# Nanobody variants against the SurA PpiC domain

The target is the PpiC domain of the chaperone SurA from Methylococcus capsulatus.

Target sequence: LTKTHVRHILIRPNEVLSDEDAKNKLLALKTRIENGDDFAELARGHSDDKGSAIKGGDLGWVKPGALVPPFEEAMNALDENQLSDPVQTQFGWHLIQVLE

Starting nanobody, numbered sequentially along the chain: EVQLVESGGGLVQPGGSLRLSCAASGFTFSSYYMGWFRQAPGQEREFVAWIDWDGSETYYSDSAKGRFTISRDNAKNTVYLQMNSLKPEDTGVYFCAKSATILAVNSDERSWGQGTQVTVSS

Folding the sequences together gives this model.
Amino acid sequence: LTKTHVRHILIRPNEVLSDEDAKNKLLALKTRIENGDDFAELARGHSDDKGSAIKGGDLGWVKPGALVPPFEEAMNALDENQLSDPVQTQFGWHLIQVLE
Amino acid sequence: EVQLVESGGGLVQPGGSLRLSCAASGFTFSSYYMGWFRQAPGQEREFVAWIDWDGSETYYSDSAKGRFTISRDNAKNTVYLQMNSLKPEDTGVYFCAKSATILAVNSDERSWGQGTQVTVSS
């Protein structure tokens, strides 16, 4: 089984940001990236995953089975460089991109 | 070398409490997410609790919510799991884990401790 190089942006719902608002924020970020904005810069500015945000959202190379199932399922369905739709996990909403 | 050393397990009656500790060394503790996983005999290791690098955010499995509390002390390079209202279903080996990311990604076996046994039995 091969490792996957992946990055993501996490938006966490909170007292003032509903689940739907978090999902819509990710959709807006996806549109900005599709229009030429840099994924890594947006991750640094917006991602609630502090550990990866400072690395531009980069999670590094991940083994099969290392990630929570909904994230991994969505990741495995992506082509190289494809951006996911917003994906919900127990941690919040994710925009995912496979890099190789 | 990365070391994670769990302690605090034991035999306890249902409804009882235990506090697990994990002493960490060999890495910059405050730059990592820390957490707890458990494994019952014949089952796969399952997520229990997770805490971000400064302790400001915590995450729990459905079975742990409301009963367990994860915390960390970055000055002592230690993560804790306070387990209350213990049930026989909580029986298993509890492993400390580290990850650079919230998604509990583990690149090798050295990101796990050797585990501490928790047995909940009348």

All structures and outcomes here come from computation, not from experiment.

## CDR3 and CDR2

Does L103I in the binder's CDR3 leave binding increased, decreased or unchanged?

Prediction: Unchanged. Leucine and isoleucine are similarly hydrophobic, but neither design docks reliably enough to compare contacts. The starting design remains the parent, the best design so far and the basis of the next candidate.

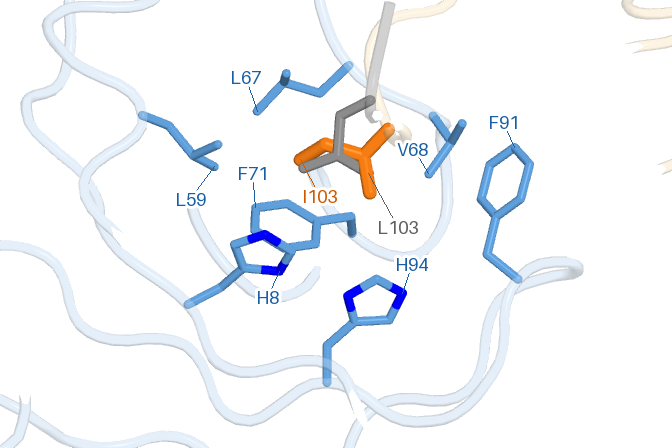
L103I near target Phe71, Phe91 and His94, with the old side chain gray, the new one orange and target residues blue. Throughout, dashed lines are the polar contacts of just the one model drawn; only those that persist from model to model count as bonds in the text.

How do E57T in CDR2 and I102P in CDR3 together affect affinity?

Prediction: Affinity decreases. The swaps remove a charge and constrain the backbone, but with no dependable model of either complex, the cause is unclear. Both are dropped.

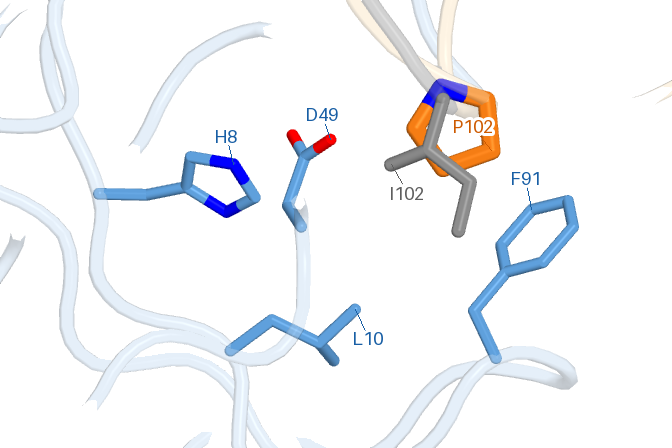
I102P with target His8, Leu10, Asp49 and Phe91.

What verdict would you give V105T with S107P, both in CDR3?

Prediction: Neutral; binding is flat. The binder's placement remains uncertain, so contacts offer no explanation. The parent stays.

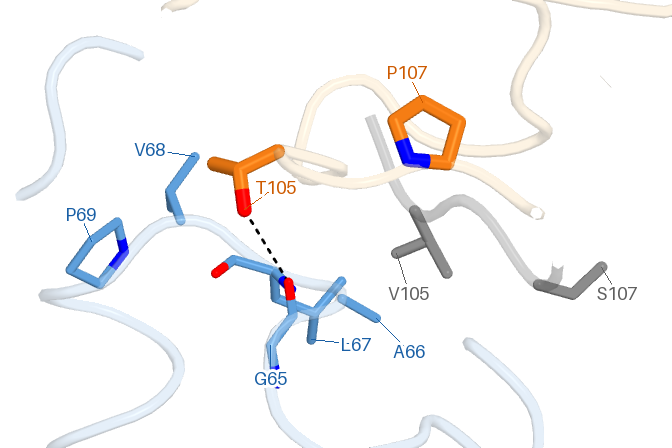
V105T and S107P beside target Gly65 to Pro69, with the old binder laid onto the new pose.

What happens to binding with E57D and S107D?

Prediction: It likely goes up. The binder now takes a well-defined position, where its Asp57, one carbon shorter than glutamate, forms a salt bridge with target Lys50. Binder Asp107 has no lasting target contact. Either swap could contribute, and both enter the new parent.

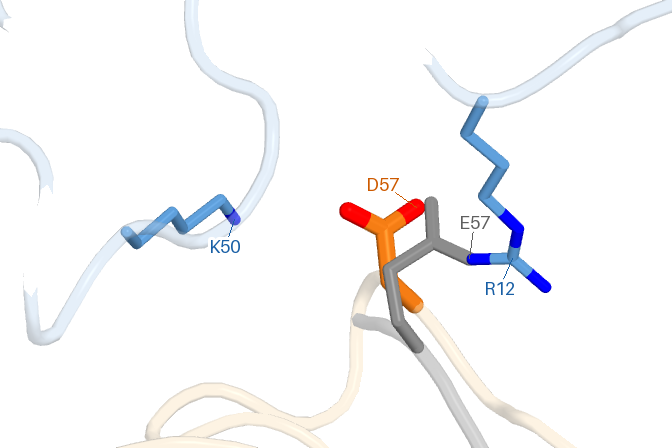
E57D with target Arg12 and Lys50.

## Around the hydrophobic patch

Is A104S in CDR3 an improvement over the parent?

Prediction: No, it's on par. Both small side chains only graze target Ala66 and Leu67. Binder Asn106 gains a backbone hydrogen bond with target Ala66, while binder Leu103 loses its packing against target Phe91, perhaps an even trade. Ala104 stays.

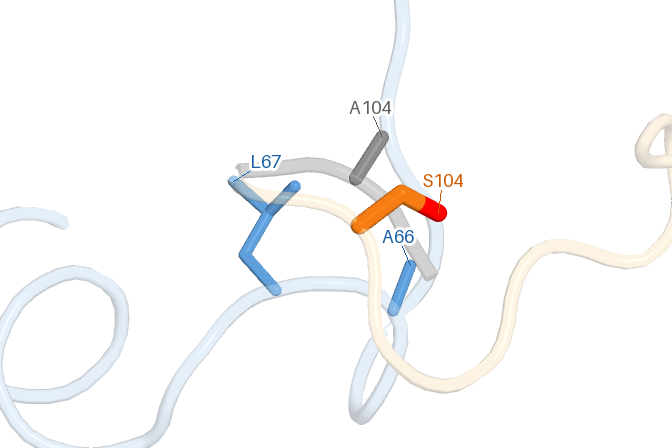
A104S beside target Ala66 and Leu67.

Would you classify binding after the CDR3 swaps L103Q and D107L as increased, decreased or unchanged?

Prediction: Decreased. The parent's Leu103 nestles among target His8, Leu59, Phe71, Phe91 and His94, while its Asp107 has no stable partner. The candidate no longer docks reliably. Polar glutamine may suit this largely hydrophobic patch poorly, though the two effects cannot be separated. Neither swap is kept.

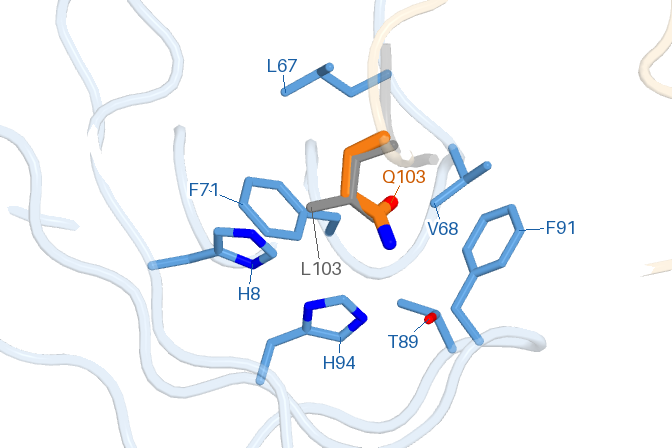
L103Q among target Leu67, Phe71, Phe91 and His94.

What effect does L103D alone have on affinity?

Prediction: Affinity decreases. Binder Leu103 fills the same patch, and with aspartate the complex becomes uncertain. Burying a charge against aromatic rings is probably costly. The parent keeps leucine.

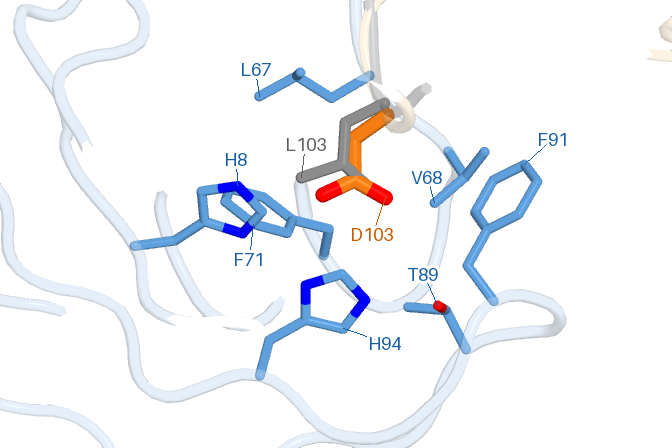
L103D among target Val68, Phe71, Phe91 and His94.

## CDR1 and the flanks of CDR3

What is your verdict on Y33V in CDR1 with I102N in CDR3?

Prediction: Strongly unfavourable; binding goes far down. The parent's Tyr33 hydrogen-bonds to the backbone of target Lys50, and its Ile102 rests against target Phe91. Valine lacks the hydroxyl and asparagine is polar, so either could explain why the candidate finds no settled position. Both are discarded.

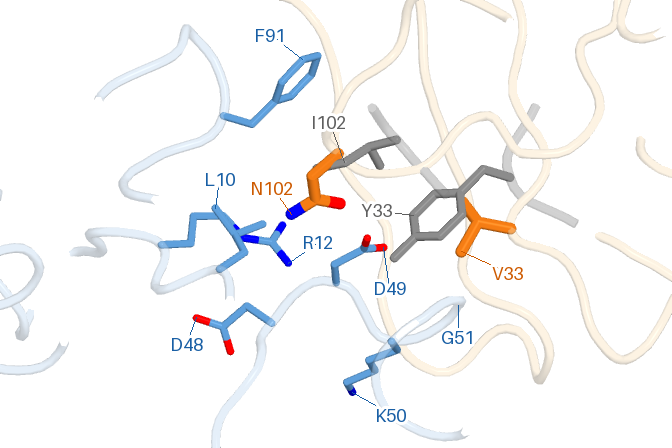
Y33V and I102N with target Asp49, Lys50 and Phe91.

What happens to binding in the CDR3 variant R110I?

Prediction: It likely goes up a great deal. Neither side chain touches the target consistently. Elsewhere, binder Asn106 gains a hydrogen bond to the backbone of target Gly65 and packs against target Ala66, while binder Thr101 leaves target Leu59. The loop may settle differently, although these contacts do not fully explain so large a gain. This candidate becomes the parent.

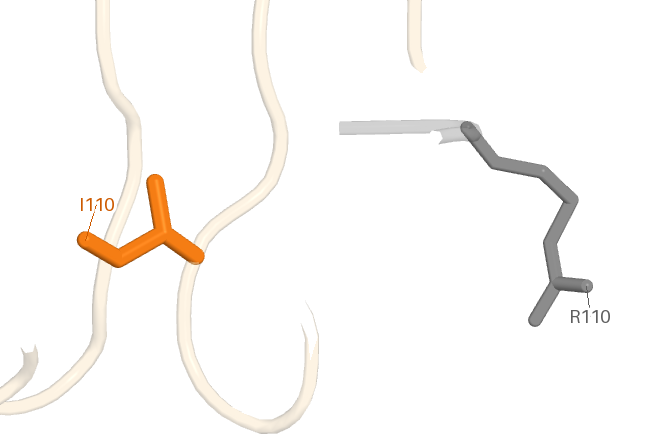
R110I, with the old binder laid onto the new pose and no target residue close enough to draw.

## CDR2 opposite target Arg12 and Lys50

Is the candidate with D52E and Y59N an improvement over the parent?

Prediction: No, it's a large step backward. Binder Glu52 keeps the salt bridge that Asp52 makes to target Lys50 and adds packing, but binder Asp57 loses its own bridge there. Binder Tyr59 lies against target Arg12 and Phe91, whereas the smaller asparagine reaches only Phe91.

In CDR3, Asp107 gains contact with target Ala66 as Val105 loses it, and Asn106 loses its bond to target Gly65. The disturbance seems to spread across the interface, and neither swap is kept.

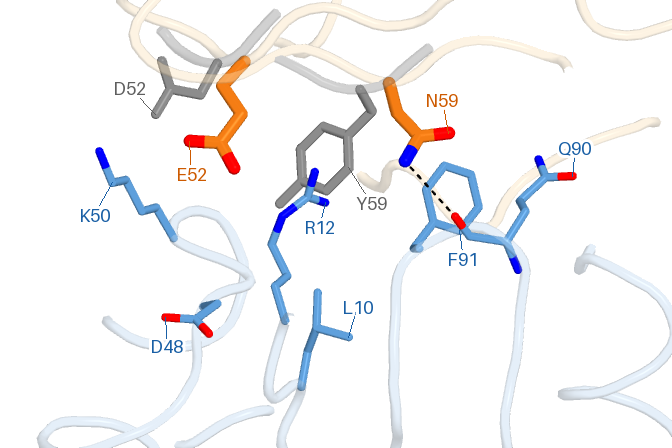
D52E and Y59N with target Arg12, Lys50 and Phe91.

Do D54Y and Y59D leave binding increased, decreased or unchanged?

Prediction: Greatly decreased. The parent's Asp54 only brushes target Lys50, while its Tyr59 spans target Arg12 and Phe91. The candidate cannot be placed reliably. Lost aromatic packing, or bulk replacing a charge near the lysine, could be responsible. The parent stands.

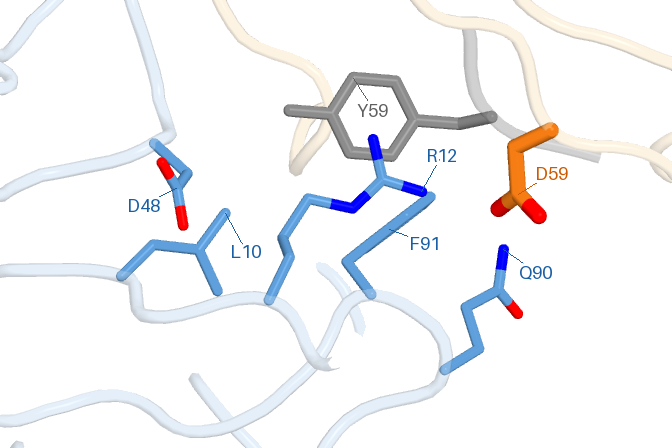
Y59D with target Arg12, Asp48 and Phe91.

## The edges of the interface

How would you evaluate the effect of E109G in CDR3 on affinity?

Prediction: No discernible effect. Binder Glu109 merely skims target Trp61, Val62 and Ala66, so glycine probably has little to lose. Binder Asn106 also stops packing against target Ala66, at no evident cost. Glu109 stays.

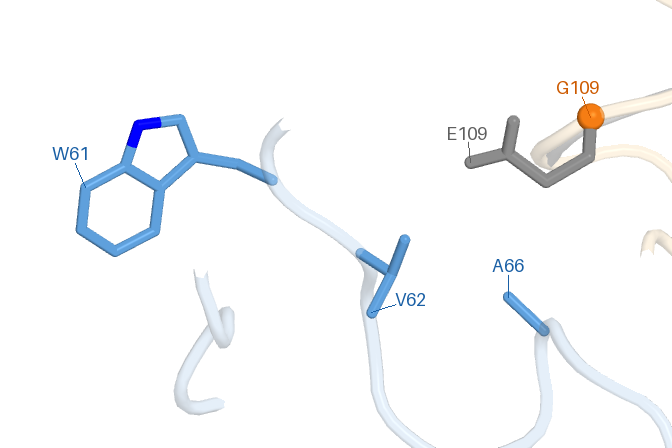
E109G near target Trp61, Val62 and Ala66.

What verdict would you give I102P with E109D?

Prediction: Strongly unfavourable; binding falls sharply. Binder Ile102 packs against target Phe91, whereas proline only grazes it and target Asp49. Binder Asp109 loses glutamate's faint contacts.

Three other binder-to-target links disappear: Asp57 to Lys50, Val105 packing on Ala66, and Asn106 to Gly65. Target Ala66 gains a backbone hydrogen bond with binder Asn106 and contact with binder Asp107. Proline may distort CDR3, but it is not tested alone. Both swaps are dropped.

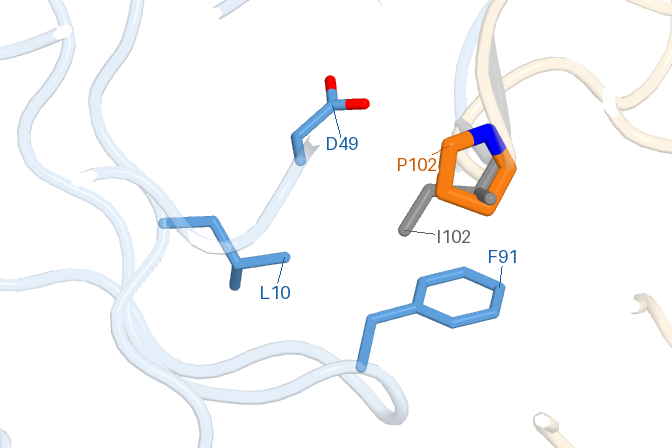
I102P with target Leu10, Asp49 and Phe91.

What happens to binding with W53L in CDR2?

Prediction: It likely goes up. Binder Trp53 leans on target Lys50 and Gly51, while leucine touches only Gly51. A smaller side chain may fit more easily against this helix, though the contacts alone do not explain the gain. W53L joins the parent.

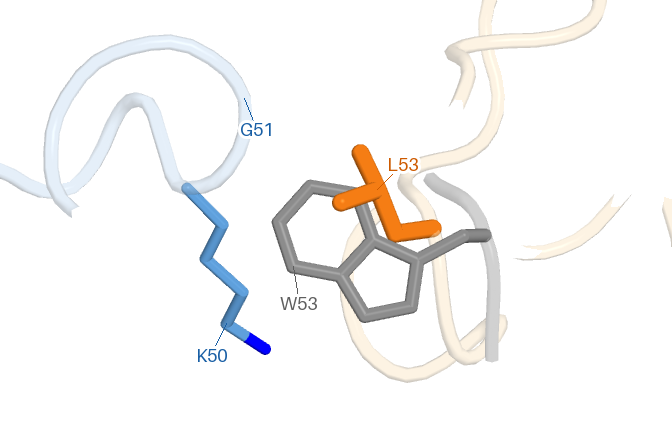
W53L beside target Lys50 and Gly51.

Is D107S, which restores the starting residue, an improvement over the parent?

Prediction: No, it's a step backward. Serine touches target Ala66, where aspartate has no steady contact. However, binder Val105 and Asn106 both lose their packing there, and Asn106 loses its bond to target Gly65. Asp107 may help by holding its neighbours in position, and it stays.

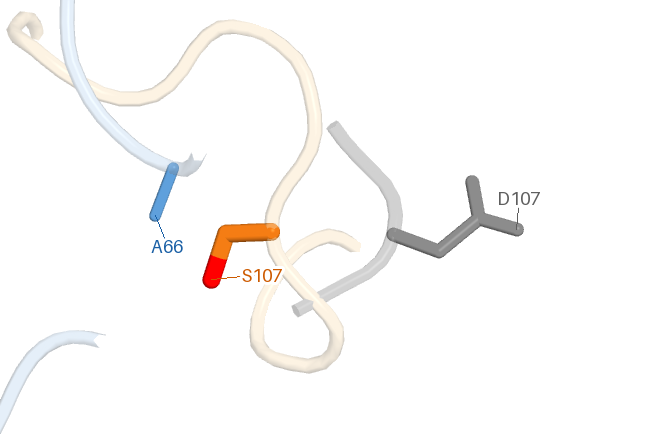
D107S beside target Ala66.

Would you classify binding after E109I as increased, decreased or unchanged?

Prediction: Unchanged. Isoleucine replaces glutamate's glancing contacts with packing against target Ala66, while binder Leu53 loses touch with target Gly51. As with glycine, the result suggests that this position contributes little. The parent is retained.

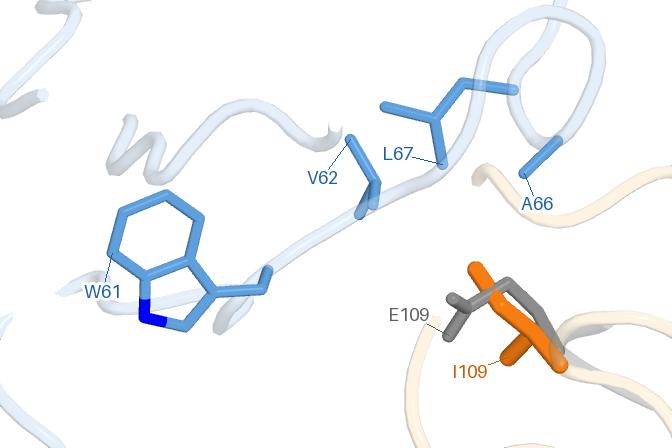
E109I near target Trp61, Val62, Ala66 and Leu67.

## The whole interface

The best design carries W53L, E57D, S107D and R110I. It is predicted to bind far better than the start, with a confidently modelled interface.

Final sequence: EVQLVESGGGLVQPGGSLRLSCAASGFTFSSYYMGWFRQAPGQEREFVAWIDLDGSDTYYSDSAKGRFTISRDNAKNTVYLQMNSLKPEDTGVYFCAKSATILAVNDDEISWGQGTQVTVSS

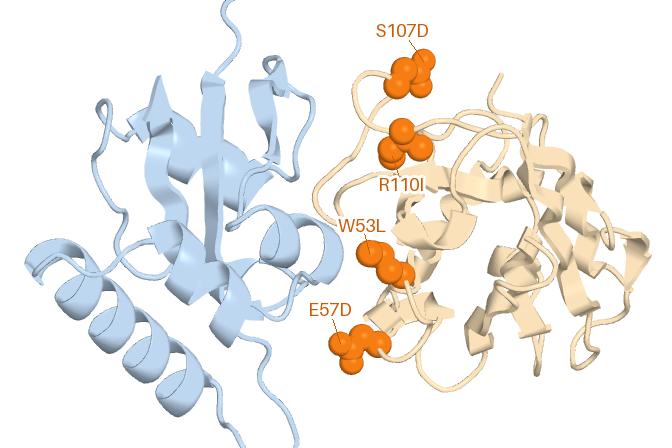
The final complex, with the target pale blue, the binder pale orange and side chains that differ from the start as orange spheres.

The predictions favour hydrophobic side chains around target Phe91, supplied by binder Phe47, Trp50, Tyr59, Ile102 and Leu103. Around target Lys50, they favour short acidic side chains: binder Asp52, Asp54 and Asp57 form salt bridges, supported by hydrogen bonds from Tyr33 and Ser56. Leucine is preferred to tryptophan at binder position 53.

Along CDR3, the backbones of Leu103 and Val105 pair with target Val68 and Ala66, Asn106 bonds to target Gly65, and Asp108 forms a salt bridge with target Lys63. Binder Asp107 and Ile110 are favoured without steady target contact, possibly because they shape the loop, while position 109 tolerates both glycine and isoleucine.

In the binder, the predictions argue against aspartate at 103 and serine at 107. With less certainty, because the swaps come in pairs, they also discourage glutamine at 103, proline or asparagine at 102, and replacing the tyrosines at 33 and 59 with smaller side chains.